Biochemist: The target is a bacterial transcriptional repressor, with this sequence: MIQRAGIDMTTKVQREAIVQELRRRGIRVTAQRVAVAEAILGTAEHLTVQEIYQRVCRHLPHITMGTIYNTLEVLMAKGLIQPLPFPGGTRYDTDPTPHVNVLCIRCGQVCDLHDDGGYLERLAELASQRTGFQPLSQQVAIYALCPSCRPR

The starting design is a 63-residue minibinder: MTEEERKSRIFQASEAMFLARNGILMLQLKLAEDGGDAAEAARVRGIKDANFQAFLRILDSLQ

Folding the sequences together gives this model.
């Protein structure tokens, strides 16, 4: 399997990129933080804390949920991740581009709708113009039924 | 309801409450820091840390 060497290089490159991003955000680099960040920032999946734990414990078998939450809190504080509320538990969104999360309330499937048209920026402008409030943060979720859960 | 189901419901409610409060506190902290209000930043950071520690204690109690 010649792909083993490529897999190892891909993981090493991904980890180095994550270390660079942590440093750029002013986050002190530790082995625990890198492992957690690698698990969550290295995928497009919207992971739960339990899923993050399962991925991290392969490399750090003594990692605790408390340590994972300490790292997630730091990543949230620096804007690298955002929580997505779900009936079955919080998932974490790592996409920094403007987008809307479309969430199935039945099965928990998430689909990301990227805002190529600038609608989210215009919504924030409208909010400011209409209310006089200064927008500080925006996160938009649409609660829905996915094609598998919707009625025909 | 099983003990595992009960723990899961407590965990989910506690996590949701922690994250909702933490999200607002993070914005308040950033605003204070960007405005150079060190006293307000320290006050908010204290509340934010206490909120997080309370959640971690609940998490530990569910072991």
């Amino acid at each position: 399997m010649i792909q083993r060497a490529g897999i190892d290089m891909t993981t090493k490159v991904q980890r180095e990129a994550i270390v660079q991003e942590l440093r750029r955000r002013g986050i002190r680099v530790t082995a625990q933080r890198v492992a957690v960040a690698e698990a969550i920032l290295g995928t497009a999946e919207h992971l739960t804390v339990q899923e993050i734990y399962q991925r991290v414990c392969r490399h750090l078998p003594h990692i605790t949920m408390g340590t994972i939450y300490n790292t997630l809190e730091v990543l949230m504080a620096k804007g690298l991740i955002q929580p997505l509320p779900f009936p079955g538990g919080t998932r974490y969104d790592t996409d920094p581009t403007p987008h809307v999360n479309v969430l199935c309330i039945r099965c928990g499937q998430v689909c990301d709708l990227h805002d190529d048209g600038g609608y989210l920026e215009r919504l924030a402008e409208l909010a400011s113009q209409r209310t006089g409030f200064q927008p500080l943060s925006q996160q938009v979720a649409i609660y829905a039924l996915c094609p598998s859960c919707r009625p025909r | 309801m099983t003990e595992e189901e009960r723990k899961s419901r407590i965990f989910q409610a506690s996590e949701a409450m922690f994250l909702a409060r933490n999200g607002i506190l993070m914005l308040q902290l950033k605003l204070a820091e960007d405005g150079g209000d060190a006293a307000e930043a320290a006050r908010v950071r204290g509340i934010k840390d206490a909120n997080f520690q309370a959640f971690l204690r609940i998490l530990d109690s569910l072991q």

Where do they meet?

Structural biologist: Every structure and outcome here is computed, not measured. The binder lays two helices across a helical stretch of the target bearing Met65, Tyr69, Asn70, Glu73 and Met76. Its first helix also reaches the target's Pro83, on a strand, and Gly88, Thr90 and Ser137, in loops. The starting design is the current lead until a variant beats it.

Biochemist: Following L27V, how does the binder compare with the current lead?

Structural biologist: It is predicted to bind comparably. Leu27, on the binder's first helix, rests against target Ser137, while the shorter valine meets neighbouring Leu136. One loop contact seems as good as the other, and the lead stays.

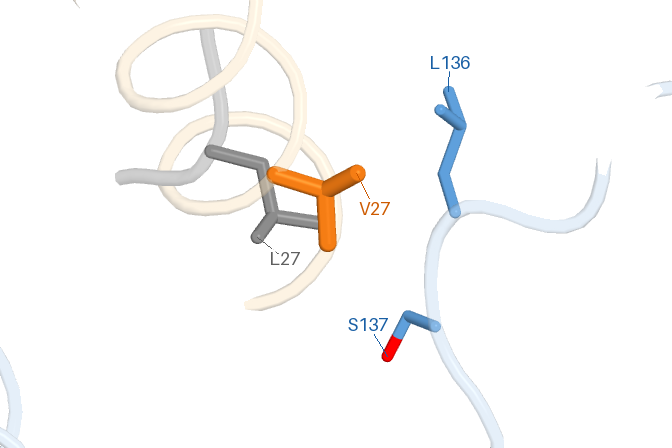
L27V beside target Leu136 and Ser137, with the old side chain gray, the new one orange and target residues blue. Dashes in these pictures mark polar contacts in a single prediction; the description keeps to bonds found in a majority of the models.

Biochemist: What affinity change is expected for L19Q+L59F?

Structural biologist: A predicted decrease. Binder Leu19 nestles against target Met76, Pro83 and Thr90, and Leu59, on the binder's second helix, against target Met65 and Tyr69. The variant cannot be placed reliably. Polar glutamine may suit a greasy patch poorly, or phenylalanine may crowd its neighbours.

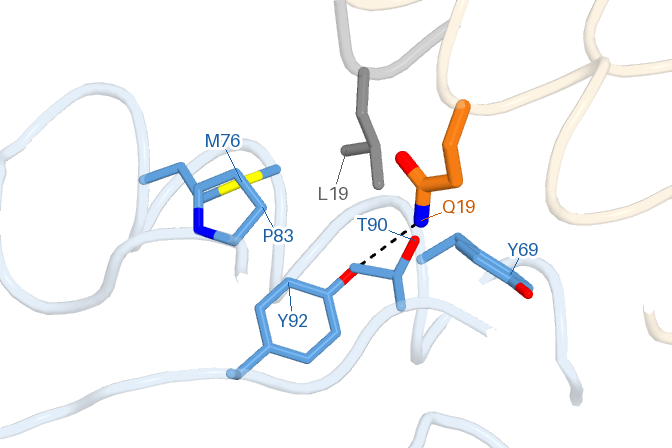
L19Q with target Met76, Pro83 and Thr90.

Biochemist: Does Q12M+K48G impair binding?

Structural biologist: Yes, in the prediction. Binder Gln12 hydrogen-bonds to the backbone of target Gly88, whereas methionine only grazes that loop. Glycine removes binder Lys48's salt bridge to target Glu73 and may also destabilize the second helix. This trial cannot separate those effects.

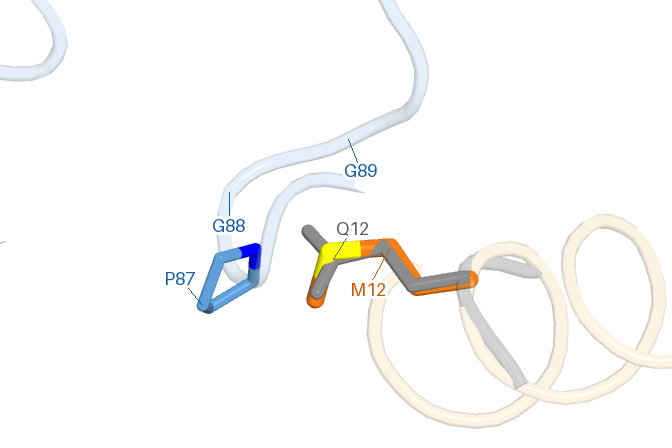
Q12M beside target Pro87, Gly88 and Gly89.

Biochemist: Would you keep L27V+F52Y or drop it?

Structural biologist: Drop it; predicted binding suffers, and no dependable pose emerges. Since L27V alone is neutral, suspicion falls on F52Y. Binder Phe52 lies against target Tyr69, Asn70 and Glu73, where an added hydroxyl may lack room or a partner.

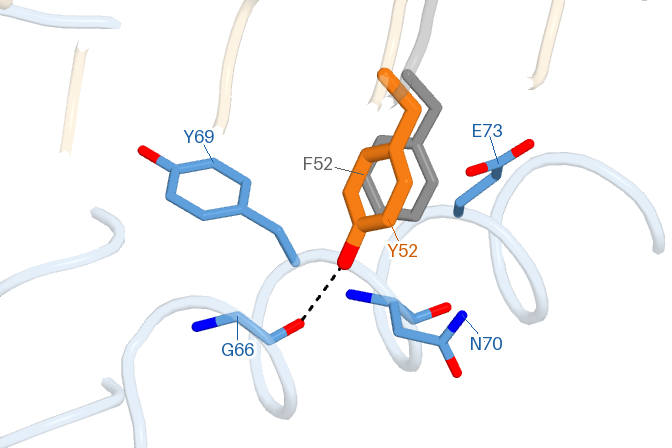
F52Y with target Tyr69, Asn70 and Glu73.

Biochemist: With L27Y+L56Y, is binding tightened or loosened?

Structural biologist: Greatly loosened, by the look of the prediction. Binder Leu27 touches target Ser137, while binder Leu56 just brushes target Gly66, Tyr69 and Asn70. A tyrosine ring could be too bulky at either spot, but the variant's placement is too uncertain to tell.

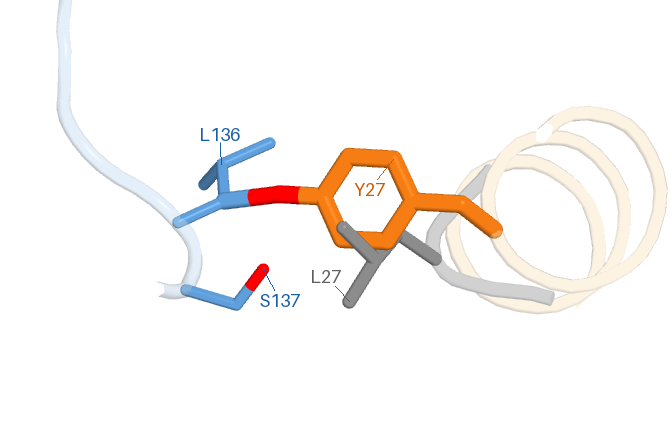
L27Y near target Leu136 and Ser137.

Biochemist: How does F55Y compare with the current lead?

Structural biologist: It is predicted to bind worse. Phe55, on the binder's second helix, leans on target Tyr69, and the tyrosine variant has no trustworthy pose. Only a hydroxyl is added, so I infer that this contact prefers a nonpolar ring.

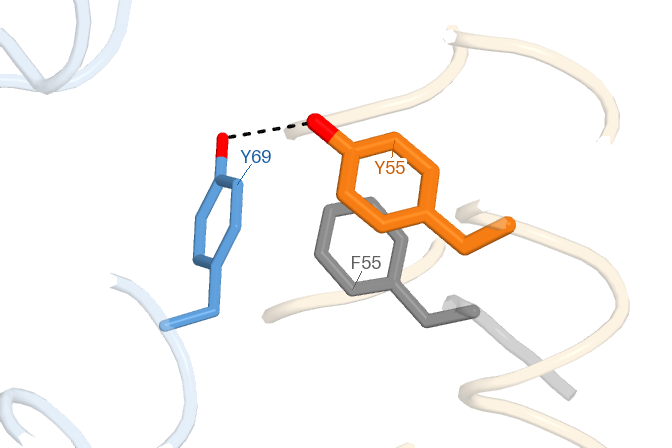
F55Y beside target Tyr69.

Biochemist: What is the expected affinity change for L19V?

Structural biologist: None to speak of is predicted, so leucine stays. Valine keeps target Pro83 and Thr90 but loses Met76, while binder Phe11 shifts from target Tyr69 to Gln50. A smaller hydrophobic side chain apparently covers enough of the patch.

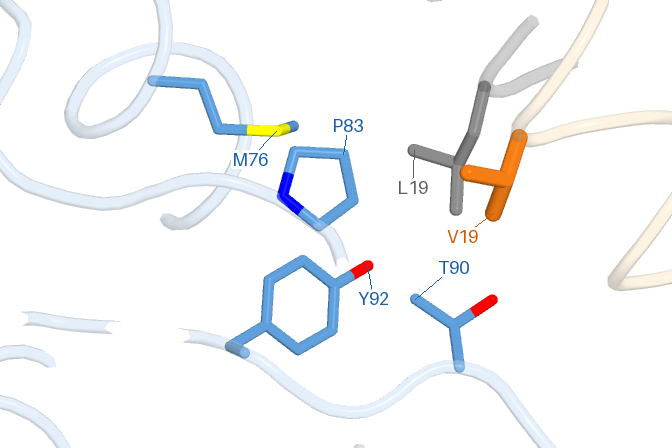
L19V with target Met76, Pro83, Thr90 and Tyr92.

Biochemist: Does L27S+L56E impair binding?

Structural biologist: Yes, modelled binding is severely impaired, with no reliable arrangement of the complex. Both binder leucines turn polar. Serine offers the target loop less surface, and glutamate may bring an unpaired charge near target Gly66 and Tyr69; either could be responsible.

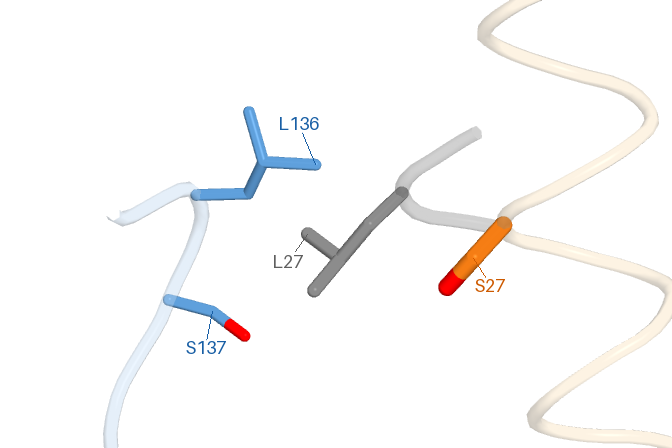
L27S near target Leu136 and Ser137.

Biochemist: Keep F18W, or drop it?

Structural biologist: Keep it; predicted binding improves greatly, making this the current lead. Phe18, on the binder's first helix, has no lasting contact, but tryptophan reaches target Tyr69, Glu73 and Met76. Its larger ring probably fills vacant space along successive turns of the target helix, outweighing binder Gln12's lost packing against target Gly88.

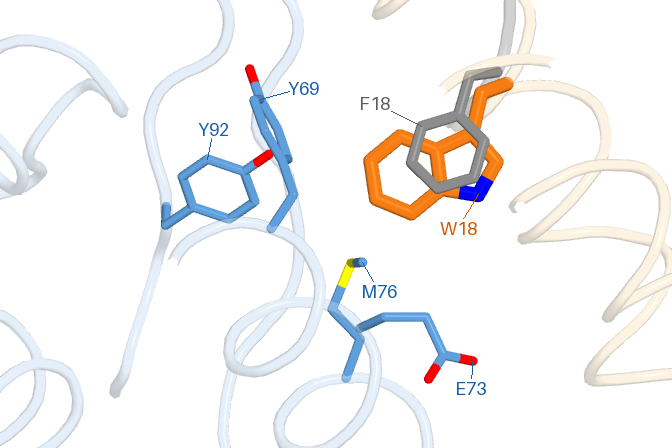
F18W with target Tyr69, Glu73, Met76 and Tyr92.

Biochemist: Does M26L+L59V tighten or loosen binding?

Structural biologist: Seemingly neither, as computed, so the lead is unchanged. Binder Met26 covers target Met76 and Ala77, and leucine retains only Ala77. Binder Val59 keeps target Tyr69 but gives up Met65, which binder Phe11 picks up, perhaps compensating.

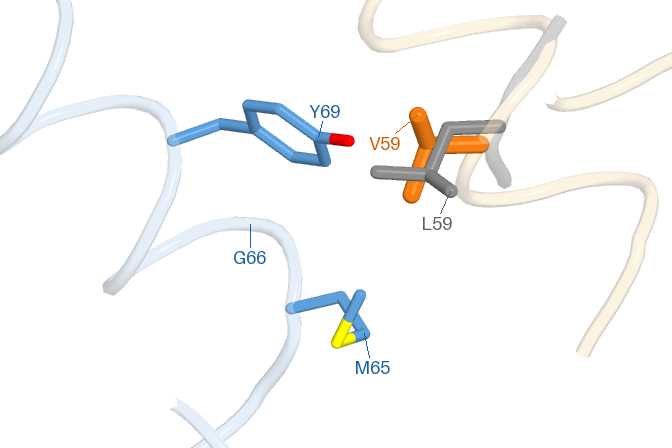
L59V beside target Met65, Gly66 and Tyr69.

Biochemist: Following L31I+F52V, how does the binder compare?

Structural biologist: It is predicted to bind far worse. On the binder's first helix, Ile31 gains a contact with target Leu136. However, binder Val52 holds only target Glu73, losing Tyr69 and Asn70, while binder Leu56 settles against target Gly66 and Tyr69. The missing ring is the likelier cause, though it is not isolated here.

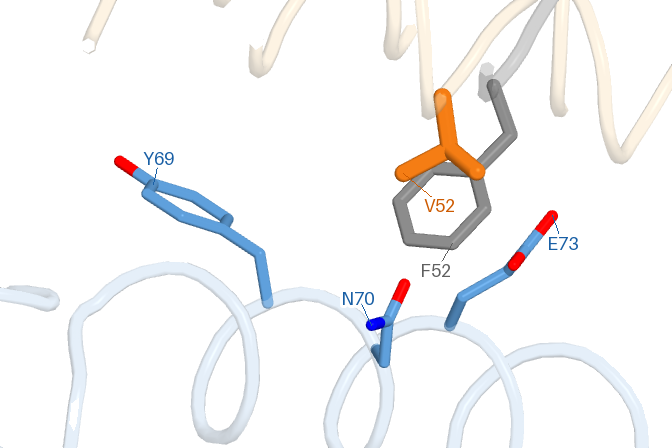
F52V with target Tyr69, Asn70 and Glu73.

Biochemist: What should M17D+L59V do to affinity?

Structural biologist: An increase is predicted, and both mutations enter the current lead. Neither methionine nor aspartate at binder position 17 steadily touches the target, and binder Val59 again keeps target Tyr69 while losing Met65. These contacts don't explain the gain, and neither mutation can claim it alone.

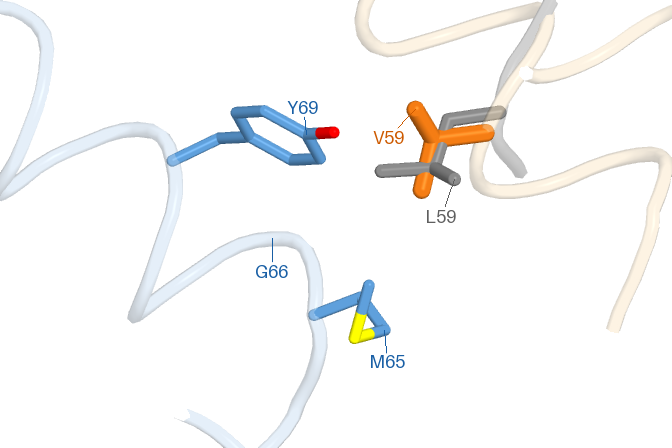
L59V with target Met65, Gly66 and Tyr69.

Biochemist: Is binding impaired by F52R?

Structural biologist: Yes, heavily, in the prediction. Arginine forms a salt bridge with target Glu73 but abandons the ring's packing there and on Tyr69 and Asn70. Binder Trp18 also loses target Met76, and binder Val59 loses target Tyr69, though binder Met26 and Leu56 gain contacts. A charge pair seems a poor substitute for phenylalanine's flat, nonpolar face.

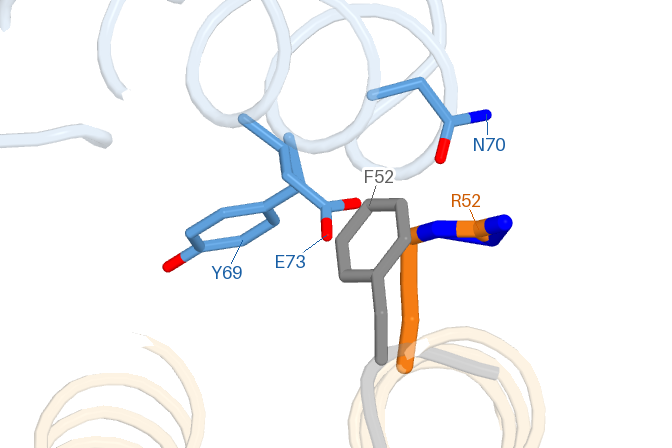
F52R beside target Tyr69, Asn70 and Glu73.

Biochemist: Would you keep or drop E15V+W18H?

Structural biologist: Drop it; computed binding suffers badly, and the pose becomes uncertain. Glu15, on the binder's first helix, hydrogen-bonds to target Tyr69 and Tyr92, which valine's side chain cannot do. Histidine is smaller and more polar than binder Trp18. Either loss could matter.

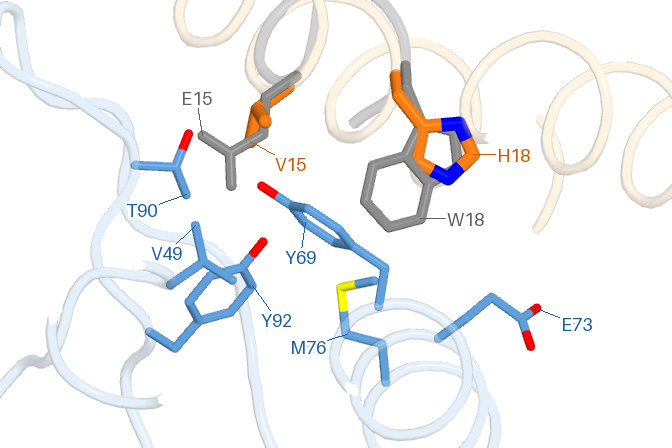
E15V+W18H laid onto the earlier design's pose, with target Tyr69, Glu73, Met76 and Tyr92.

Biochemist: With Q12M alone, is binding tighter or looser?

Structural biologist: Neither, by the look of the model, so glutamine stays. Methionine gives up the backbone hydrogen bond to target Gly88 but still lies against Gly88 and Gly89. That bond appears dispensable, which points to K48G in the earlier pairing, although the lead has changed since.

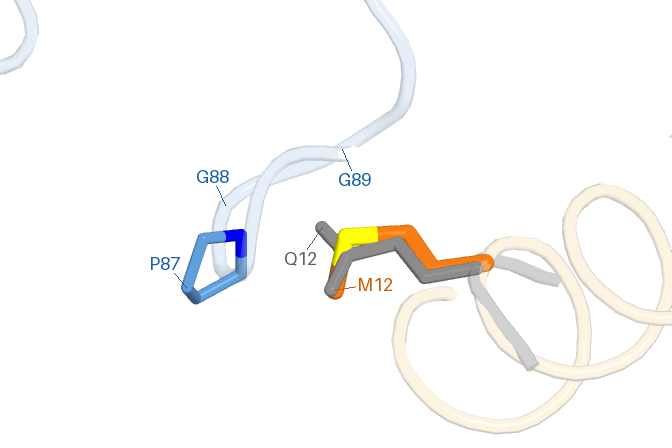
Q12M with target Pro87, Gly88 and Gly89.

Biochemist: How does L31M+L56A compare with the current lead?

Structural biologist: Its predicted binding is worse. Binder Leu31 touches target Leu136 in this lead, as does methionine. Alanine removes binder Leu56's light touch on target Gly66, Tyr69 and Asn70. That leucine may help more than its faint contacts suggest, but the pairing leaves doubt.

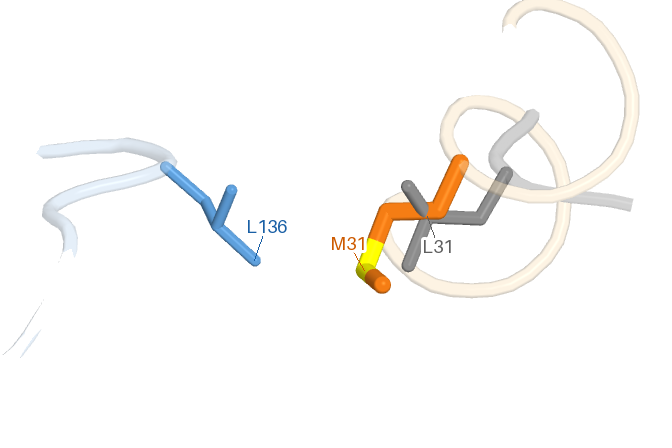
L31M beside target Leu136.

Biochemist: What affinity change do you expect from E15Y?

Structural biologist: A large predicted decrease, with no convincing pose. Binder Glu15's carboxylate can accept hydrogen bonds from the hydroxyls of target Tyr69 and Tyr92. A bulky neutral ring probably cannot reproduce that geometry.

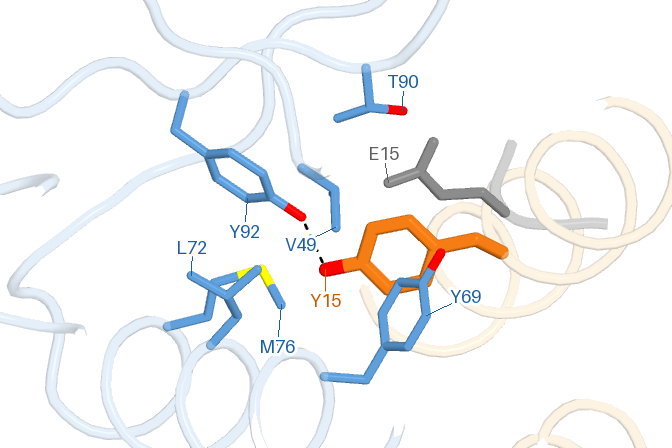
E15Y with target Tyr69, Leu72, Thr90 and Tyr92.

Biochemist: Does W18V impair binding?

Structural biologist: Yes, modelled binding falls sharply. Valine holds none of tryptophan's contacts with target Tyr69, Glu73 and Met76. Binder Glu15 also trades its hydrogen bond with target Tyr92 for one to the Thr90 backbone. Given that phenylalanine also trails tryptophan, this position seems to need reach as well as hydrophobicity.

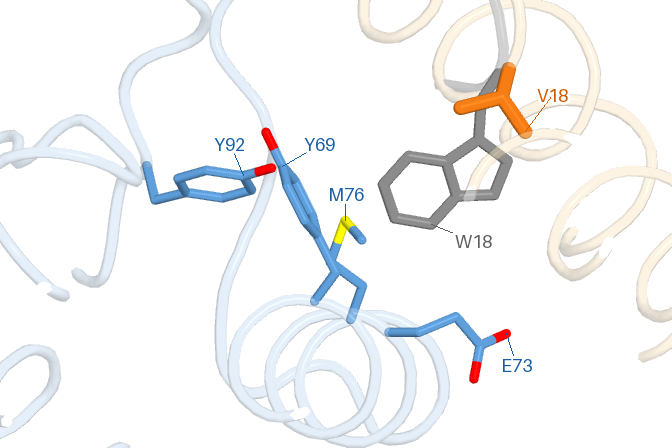
W18V with target Tyr69, Glu73, Met76 and Tyr92.

Biochemist: Is F11L one to keep or drop?

Structural biologist: Keep it; predicted binding improves, and it joins the current lead. Phe11, on the binder's first helix, touches target Val49, Met65 and Tyr69. Leucine retains only Tyr69, while binder Leu19 gains target Tyr92. The smaller side chain may let the helix seat more comfortably.

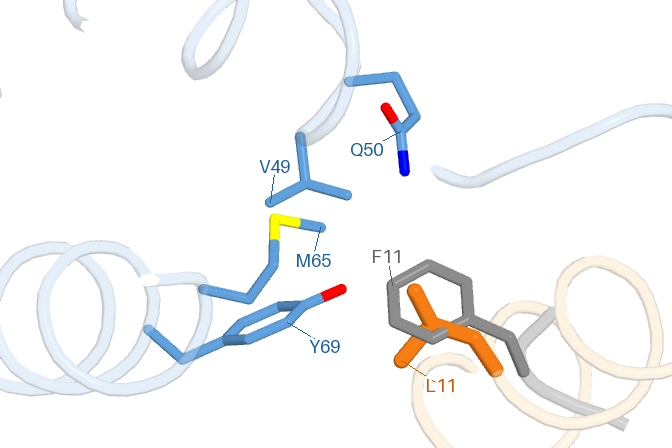
F11L with target Val49, Gln50, Met65 and Tyr69.

Biochemist: Which design comes out best overall?

Structural biologist: The one carrying F11L+M17D+F18W+L59V, predicted to bind far better than the start: MTEEERKSRILQASEADWLARNGILMLQLKLAEDGGDAAEAARVRGIKDANFQAFLRIVDSLQ

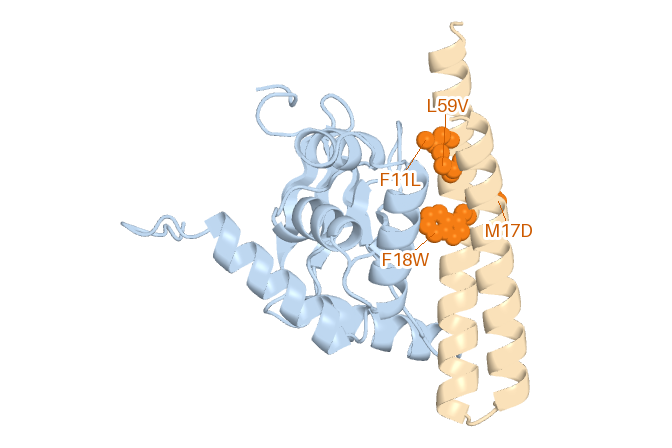
The whole final complex, with the target pale blue, the binder pale orange and the side chains that differ from the start as orange spheres.

Biochemist: So what does this target want from a binder?

Structural biologist: The predictions favor surrounding target Tyr69 with hydrophobic side chains, here the binder's Leu11, Trp18, Phe52, Phe55 and Val59. The strongest preferences are for tryptophan at binder position 18, spanning target Tyr69, Glu73 and Met76; phenylalanine at 52; and glutamate at 15, hydrogen-bonding to target Tyr69 and Tyr92. Leucine or valine suits binder position 19, over target Pro83 and Thr90, and leucine outdoes phenylalanine at binder position 11. Binder Lys48, paired with target Glu73, and binder Leu56 look worth retaining, though that evidence comes from combined mutations. Binder positions 12 and 27, facing loops, tolerate methionine and valine respectively.

The predictions argue against hydroxyls on the binder's Phe55 and probably Phe52, a small side chain at 18, tyrosine at 15, and trading the ring at 52 for a salt bridge.